Shaping a nanobody to a charged sheet on a bacterial copper-binding protein

The site on this copper-binding protein from Alcaligenaceae posed a problem of mixed chemistry. It lay mostly on β-strands, where arginine, lysine and glutamate stood near nonpolar side chains and accessible backbone. A binder had to compensate polar groups for the water it displaced while also fitting the greasy surface beside them. No experimental data stand behind this account; structures and outcomes alike were computed.

The target sequence was: MKHSGVKKWAARGAALILATAAAVAAAAPSKPVEGEVRRIDVAAGTITLKHGPIPELELPAITLVYQVRDAGLVADVKPGDKVRFSADRIDGQYTLISITR

The starting design, a nanobody of 124 residues, was: DVQLVESGGGLVQPGGSLRLSCAYSGSSGRLTDMDWYRQAPGKERELVAGIALSSTTGADSTNYADSVKGRFTISRDSAKNTVYLQMNSLKPEDTAVYYCNALRLYGQIVSEYWGQGTQVTVSS

This is the structural model for those sequences.
């Protein structure tokens, strides 16, 4: 079983450190969702997206500010665009991972 | 809480001009974005123009839909708590209900406010 194997493996030494790194991978980005771009603030490094529920992030249908760590992701989008995007929670912040028109 | 009231719509001939106004009131202290949207019969609502206060510079920035660039101008008069949409060189395809929209920021969560809309009809 996944949880019992991981716990036993974690008790077995230095290789379990790598298993804890694999547990970090559980913070993988959402699958792409549809949204509307409401605002892009280049100076603040943020994008505001209106979207439906994102269960992977425990978000309802909402308009939310996302951090943009790679300004190149939003270079070709503008307010009003209908997009598909994925996001993740990184360091406690909702963060844009990918976006396409 | 925040209330938005549009005015200035009406009937105009092609090539004519109108100025829409959106007066805002209530708890408007963290309004960051004010936008004009429009919806024609049988079509999805679309963004027409937006004006936003930059969080770092404090200066207004503007954006426009491609279909209205060069014809429409959005502006804000903070002393009057009003946003304007100057519409020049109007075309029949600009016929729609125009809605004022505002975003109020609470950290990462955004509250959205809409006016009731004002009809613009461009017809000969």
């Amino acid at each position: 079983m996944k949880h019992s194997g991981v716990k036993k493996w974690a008790a077995r030494g230095a290789a379990l450190i790598l298993a804890t790194a694999a547990a970090v991978a559980a913070a993988a980005p959402s699958k792409p969702v549809e949204g509307e771009v409401r605002r892009i603030d280049v100076a603040a490094g943020t994008i505001t997206l209106k979207h439906g529920p994102i269960p992977e992030l425990e978000l309802p249908a909402i308009t939310l500010v996302y951090q943009v760590r790679d300004a190149g992701l939003v270079a070709d989008v503008k307010p009003g665009d209908k997009v598909r995007f994925s996001a993740d929670r990184i360091d406690g912040q909702y963060t844009l991972i990918s976006i396409t028109r | 809480d925040v209330q938005l009231v549009e005015s200035g719509g009406g009937l105009v001939q092609p090539g004519g001009s109108l100025r829409l106004s959106c007066a805002y009131s209530g708890s408007s202290g963290r309004l960051t974005d004010m936008d004009w949207y429009r919806q024609a019969p049988g079509k999805e609502r679309e963004l027409v123009a937006g004006i936003a206060l930059s969080s770092t510079t404090g200066a207004d920035s503007t954006n426009y839909a491609d279909s209205v660039k060069g014809r429409f101008t959005i502006s804000r008069d903070s002393a009057k708590n009003t946003v304007y949409l100057q519409m020049n060189s109007l075309k029949p395809e600009d016929t729609a209900v125009y809605y004022c929209n505002a975003l109020r920021l609470y950290g990462q969560i955004v509250s959205e406010y809409w006016g009731q809309g004002t009809q613009v009809t461009v017809s000969s």

Residues were numbered sequentially along each chain, without an antibody numbering scheme. In the starting model, CDR1 and CDR2 met target R39, while CDR3 engaged target R38 and K50 and ran along the strand from T63 to V65. The framework added contacts with target E36, R38, K78, P79, G80 and K82. Each trial was made on, and compared with, the best design so far, called the parent.

The first trial examined L53V in CDR2, and the predicted call was no effect on binding. Both leucine and valine hydrogen-bonded to target R39 through the backbone, a contact that plausibly survived because it needed no particular side chain. The starting design remained the parent.

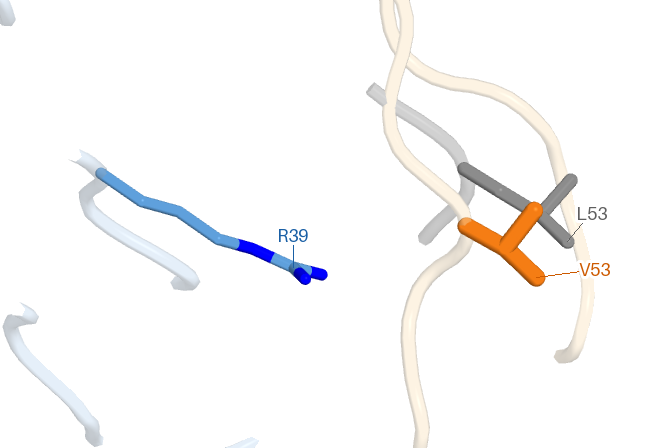
L53V beside target R39, with the old side chain gray, the new one orange and target residues blue, as in all close-ups. These views use one predicted model apiece and draw its polar contacts as dashes; the text follows the consensus of the predictions, so the two can differ.

The changes D33W in CDR1 and T56I in CDR2 seemed, in prediction, to hurt, and were dropped. Binder D33 had formed a salt bridge with target R39, and T56 had rested against target A43. The variant could not be placed reliably on the target. A bulky indole may have crowded the arginine, but the two changes were not tested apart.

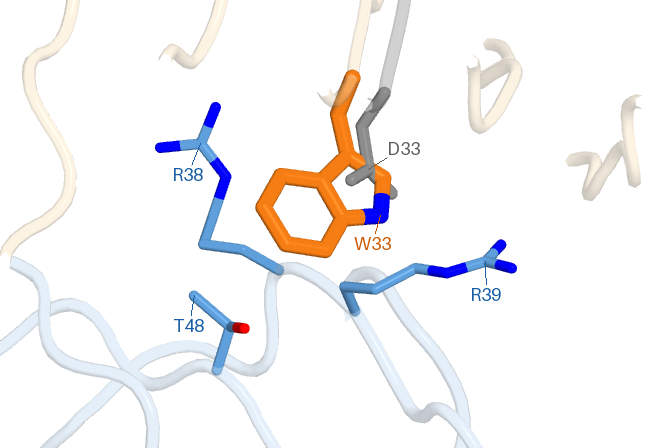
D33W with target R38, R39 and T48.

According to the structural model, Q108H with V110N in CDR3 decreased binding, so the parent stood. Binder Q108 had lain against target L64 and V65, and V110 against T63, with backbone hydrogen bonds to V65 and T63 respectively. No dependable arrangement emerged for the variant, so a disturbance of this strand-like pairing was only a possible explanation.

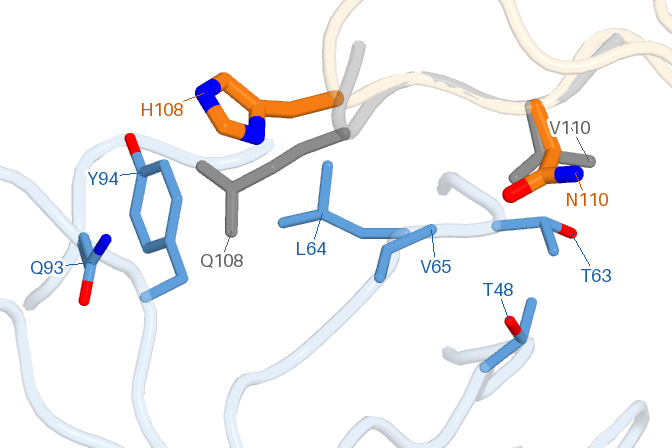
Q108H and V110N with target T48, T63, L64, V65, Q93 and Y94.

For A52I with T56K, both in CDR2, the computed result was parity with the parent. Isoleucine settled against target R39, which alanine had only grazed, while lysine gave up the contact with target A43 and found no lasting partner. Binder Q108 and V110 also reached target Y94 and L64, respectively. Gains and losses may have cancelled, and neither change was kept.

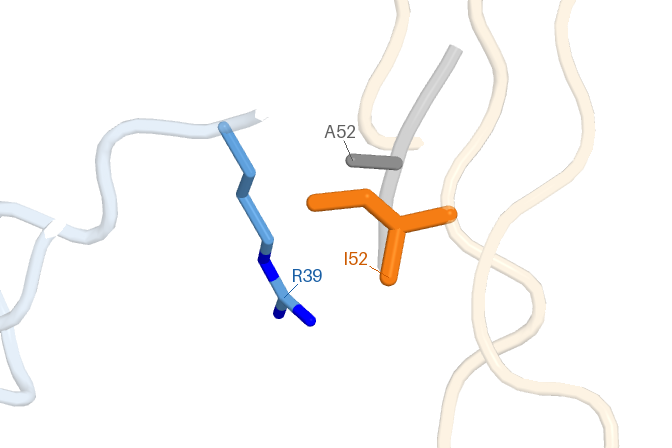
A52I beside target R39.

With Q108N, the binder was predicted to bind much as before. The shorter amide kept the backbone pairing with target V65 but lost glutamine's packing against L64 and V65 and its additional hydrogen bond. Those side-chain contacts had apparently been worth little. The parent was unchanged.

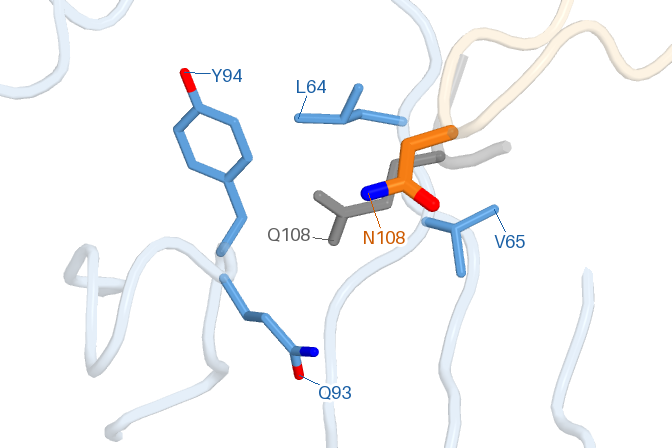
Q108N with target L64, V65, Q93 and Y94.

The next trial combined L103I and I109L in CDR3, and the prediction was again no difference. Position 103 drew back from target R38, and position 109 stayed at the margin of the target strand. Binder Q108 gained packing and a hydrogen bond at target Y94, while V110 lost its backbone bond to T63 and E112 its salt bridge to K50. This rearrangement was not carried forward.

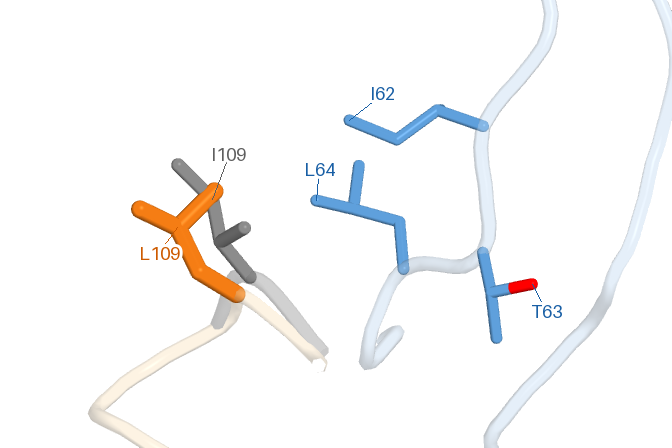
I109L with target I62, T63 and L64.

The Q108I change appeared to help predicted binding, and the variant became the parent. Isoleucine preserved the backbone pairing with target V65 and, in place of glutamine's extra hydrogen bond, set a hydrocarbon side chain against target L64 and Y94. This patch probably suited a nonpolar group, which could be buried without the cost of dehydrating an amide. Branching at the β-carbon also tends to favor an extended backbone.

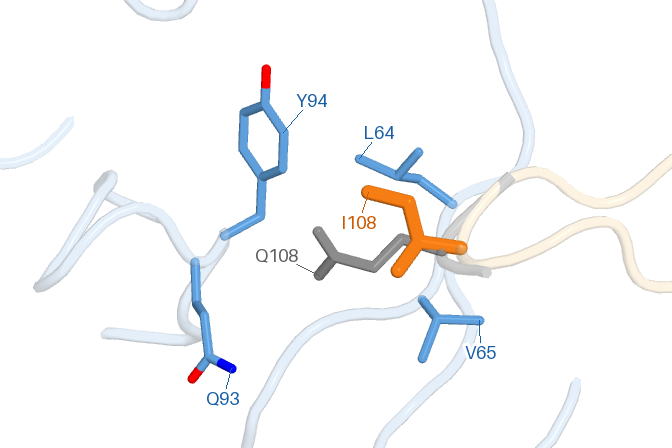
Q108I with target L64, V65, Q93 and Y94.

In the model, D33N in CDR1 with I109V in CDR3 greatly increased binding, and both were adopted. Asparagine still lay against target R39 but replaced the salt bridge with a hydrogen bond. Valine touched target I62, as isoleucine had in the parent. A neutral amide is cheaper to bury than a carboxylate, which might have mattered, but the contacts did not explain so large a gain and neither change was isolated.

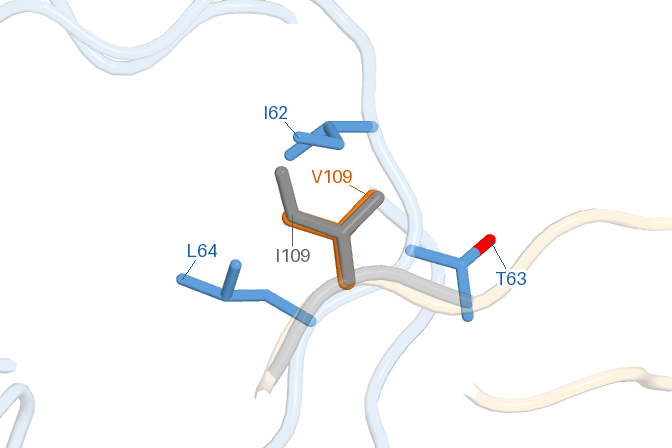
I109V with target I62, T63 and L64.

For I108T with V110P, the computed result was a large loss, and the pair was discarded. Threonine kept the backbone pairing with target V65 but no longer covered L64 and Y94. Proline, which has no amide hydrogen to donate, lost the backbone bond to target T63 and also the contact with T48. Elsewhere, binder L47 left target P79 and L53 regained its bond to R39. Either change could have been responsible.

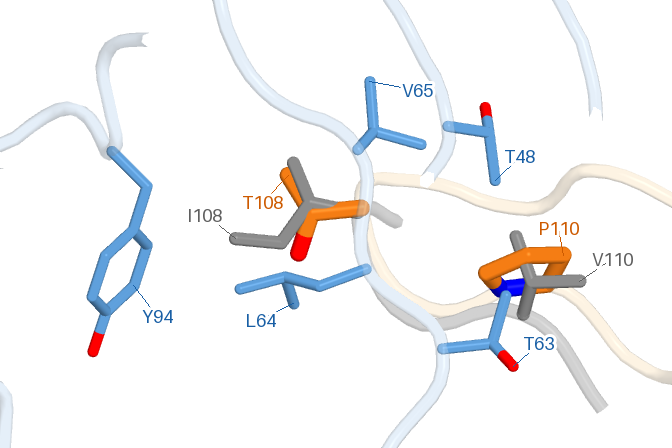
I108T and V110P with target T48, T63, L64, V65 and Y94.

With L103F, the binder was expected to bind far less avidly, so leucine stayed. Both side chains lay against target R38, but binder T32 lost its backbone bond to target R39 and binder N63 its contact with P79. Although aromatic rings often pair well with arginine, this one may have been too large to sit there without shifting the binder.

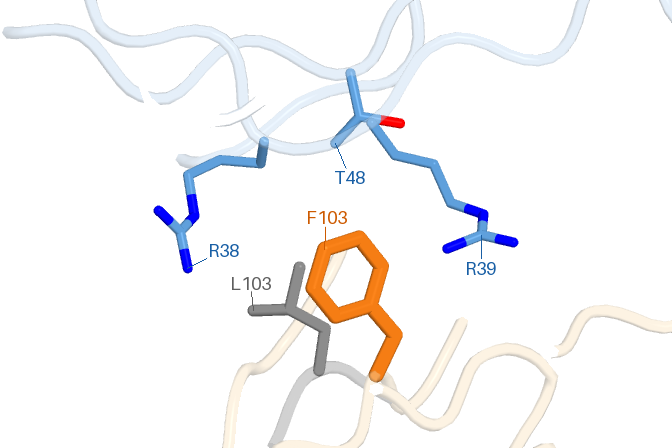
L103F with target R38, R39 and T48.

N101K and V110P were then tried together in CDR3, and the predicted call was much reduced binding. Binder N101 had hydrogen-bonded to target R38, and V110 had engaged T48 and T63. The variant's placement was too uncertain to read contacts from. Lysine could have repelled the arginine, but proline had also featured in an earlier loss, so the cause remained open. Neither was retained.

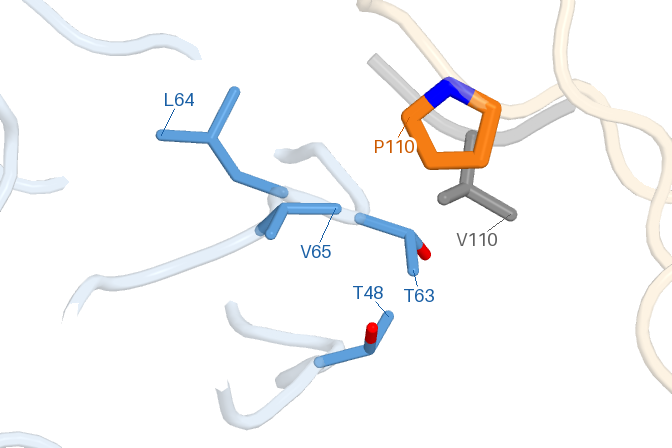
V110P laid onto the earlier design's pose, with target T48, T63, L64 and V65.

The changes N33E and I108Y seemed to hurt predicted binding badly and were set aside. Glutamate lost the hydrogen bond to target R39 and only skimmed R38 and R39, so opposite charge alone did not secure a salt bridge. Tyrosine retained target L64 and the V65 pairing but missed Y94, while binder V110 lost T48. Both longer side chains may have fitted poorly.

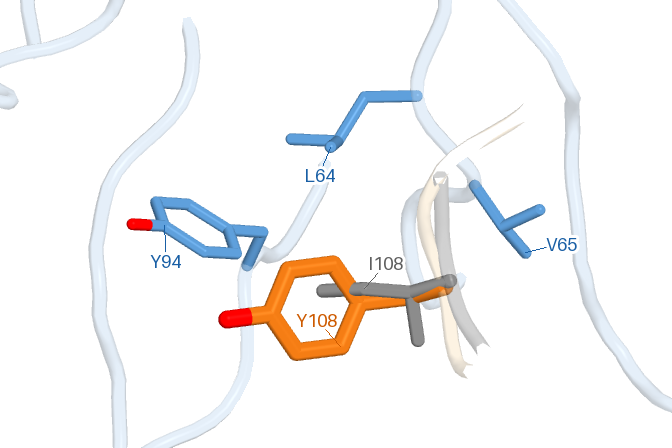
I108Y with target L64, V65 and Y94.

According to the model, I108F alone decreased binding, and isoleucine was kept. Phenylalanine maintained the backbone pairing with target V65 but lost both L64 and Y94. Hydrophobicity was apparently insufficient, with a flat ring fitting this patch less well than a compact, branched chain.

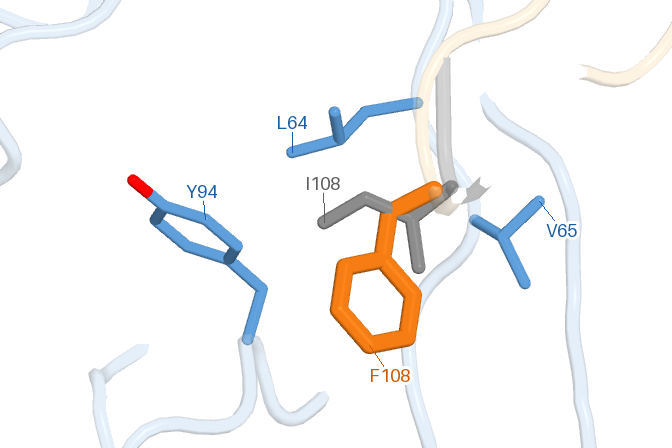
I108F with target L64, V65 and Y94.

For V109L, the predicted result was parity, and valine remained. Leucine left target I62 and merely brushed L64. Binder V110 lost T48 and its backbone bond to T63, while binder L105 reached target V65 and L53 bonded to R39. As with the earlier leucine here, the loop seemed able to trade contacts, which suggested that the T63 bond was not indispensable.

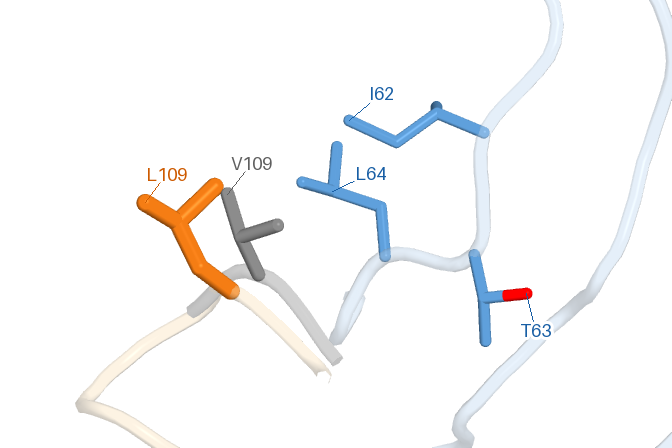
V109L with target I62, T63 and L64.

With I108N, the binder was predicted to bind less avidly, and the parent stood. The backbone pairing with target V65 persisted and binder L53 bonded to R39, but the contacts with L64 and Y94 disappeared. Asparagine had matched glutamine yet fell short of isoleucine, consistent with a benefit from well-fitted nonpolar packing.

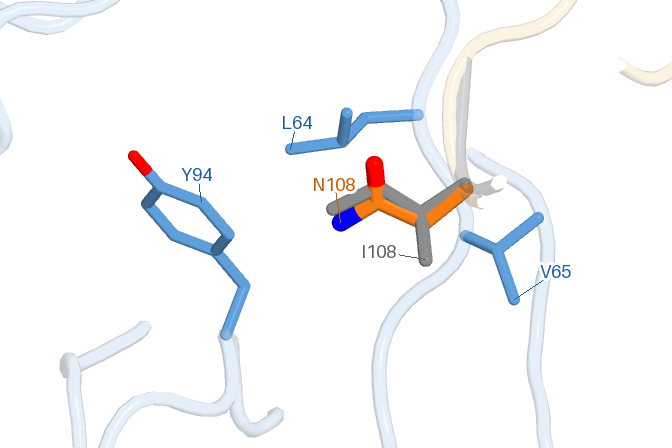
I108N with target L64, V65 and Y94.

The T32I change in CDR1 was predicted to enhance binding and was adopted. Both residues lay against target R39 and hydrogen-bonded to it through the backbone. Isoleucine may have offered a better nonpolar surface for the arginine's methylene groups. The bond from binder L53 to R39 also returned, but it had appeared in poorer variants too, so the contacts did not fully explain the gain.

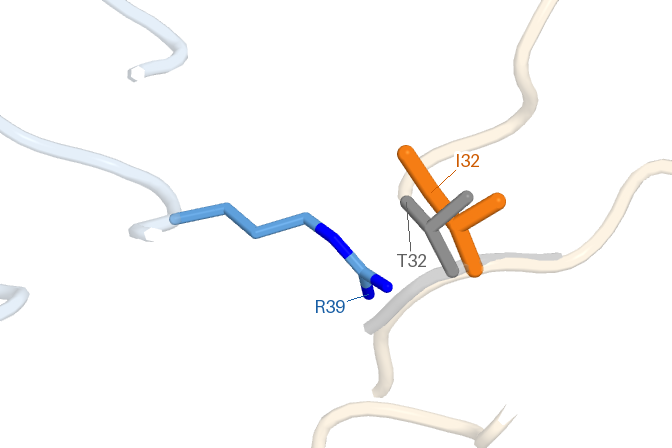
T32I beside target R39.

The N101W change seemed to hurt severely in prediction and was rejected. It replaced the small amide that hydrogen-bonded to target R38, and no trustworthy model of the complex resulted. Together with the lysine variant, this suggested little room for a large side chain here.

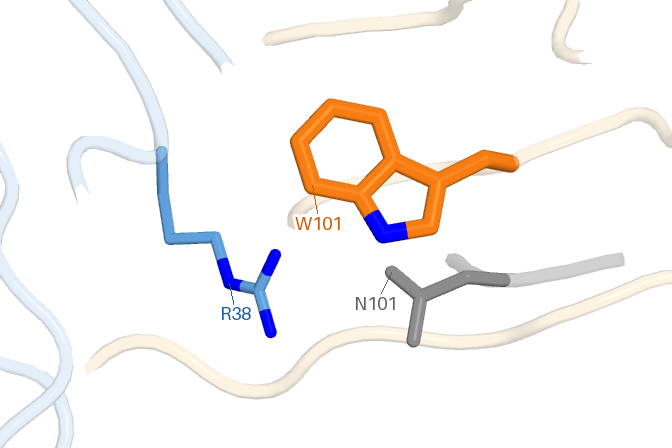
N101W beside target R38.

The best design overall carried T32I, D33N, Q108I and I109V. It was predicted to bind far better than the start, with a confidently modelled interface.

Its sequence was: DVQLVESGGGLVQPGGSLRLSCAYSGSSGRLINMDWYRQAPGKERELVAGIALSSTTGADSTNYADSVKGRFTISRDSAKNTVYLQMNSLKPEDTAVYYCNALRLYGIVVSEYWGQGTQVTVSS

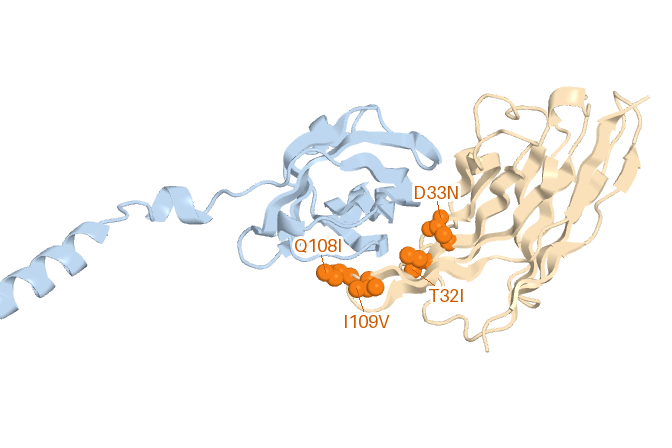
The whole final complex, with the target pale blue, the binder pale orange and side chains that differ from the start as orange spheres.

The predictions favored a binder that held both target arginines and paired with the neighboring strand. At target R39, they favored nonpolar I32, backbone bonds from positions 32 and 53, and a neutral amide at 33, although N33 was only introduced alongside V109. At target R38, they favored small, polar N101 and aliphatic L103. Along the strand, I108 gave the clearest preference, a branched aliphatic side chain against target L64 and Y94 with its backbone paired to V65. Binder V109 met target I62 but could give way to leucine, and V110 engaged T48 and T63.

The remaining contacts were never varied directly: binder Y37 hydrogen-bonded to target E36 and R38, E44 formed a salt bridge with K82, E112 did so with R38 and K50, L47 covered P79 and G80, and N63 touched P79. The predictions argued against bulky aromatics at 101, 103 and 108, and against an amide in place of I108. Less certainly, because they were tried only in pairs, they discouraged tryptophan or glutamate at 33, lysine at 101, and proline or asparagine at 110.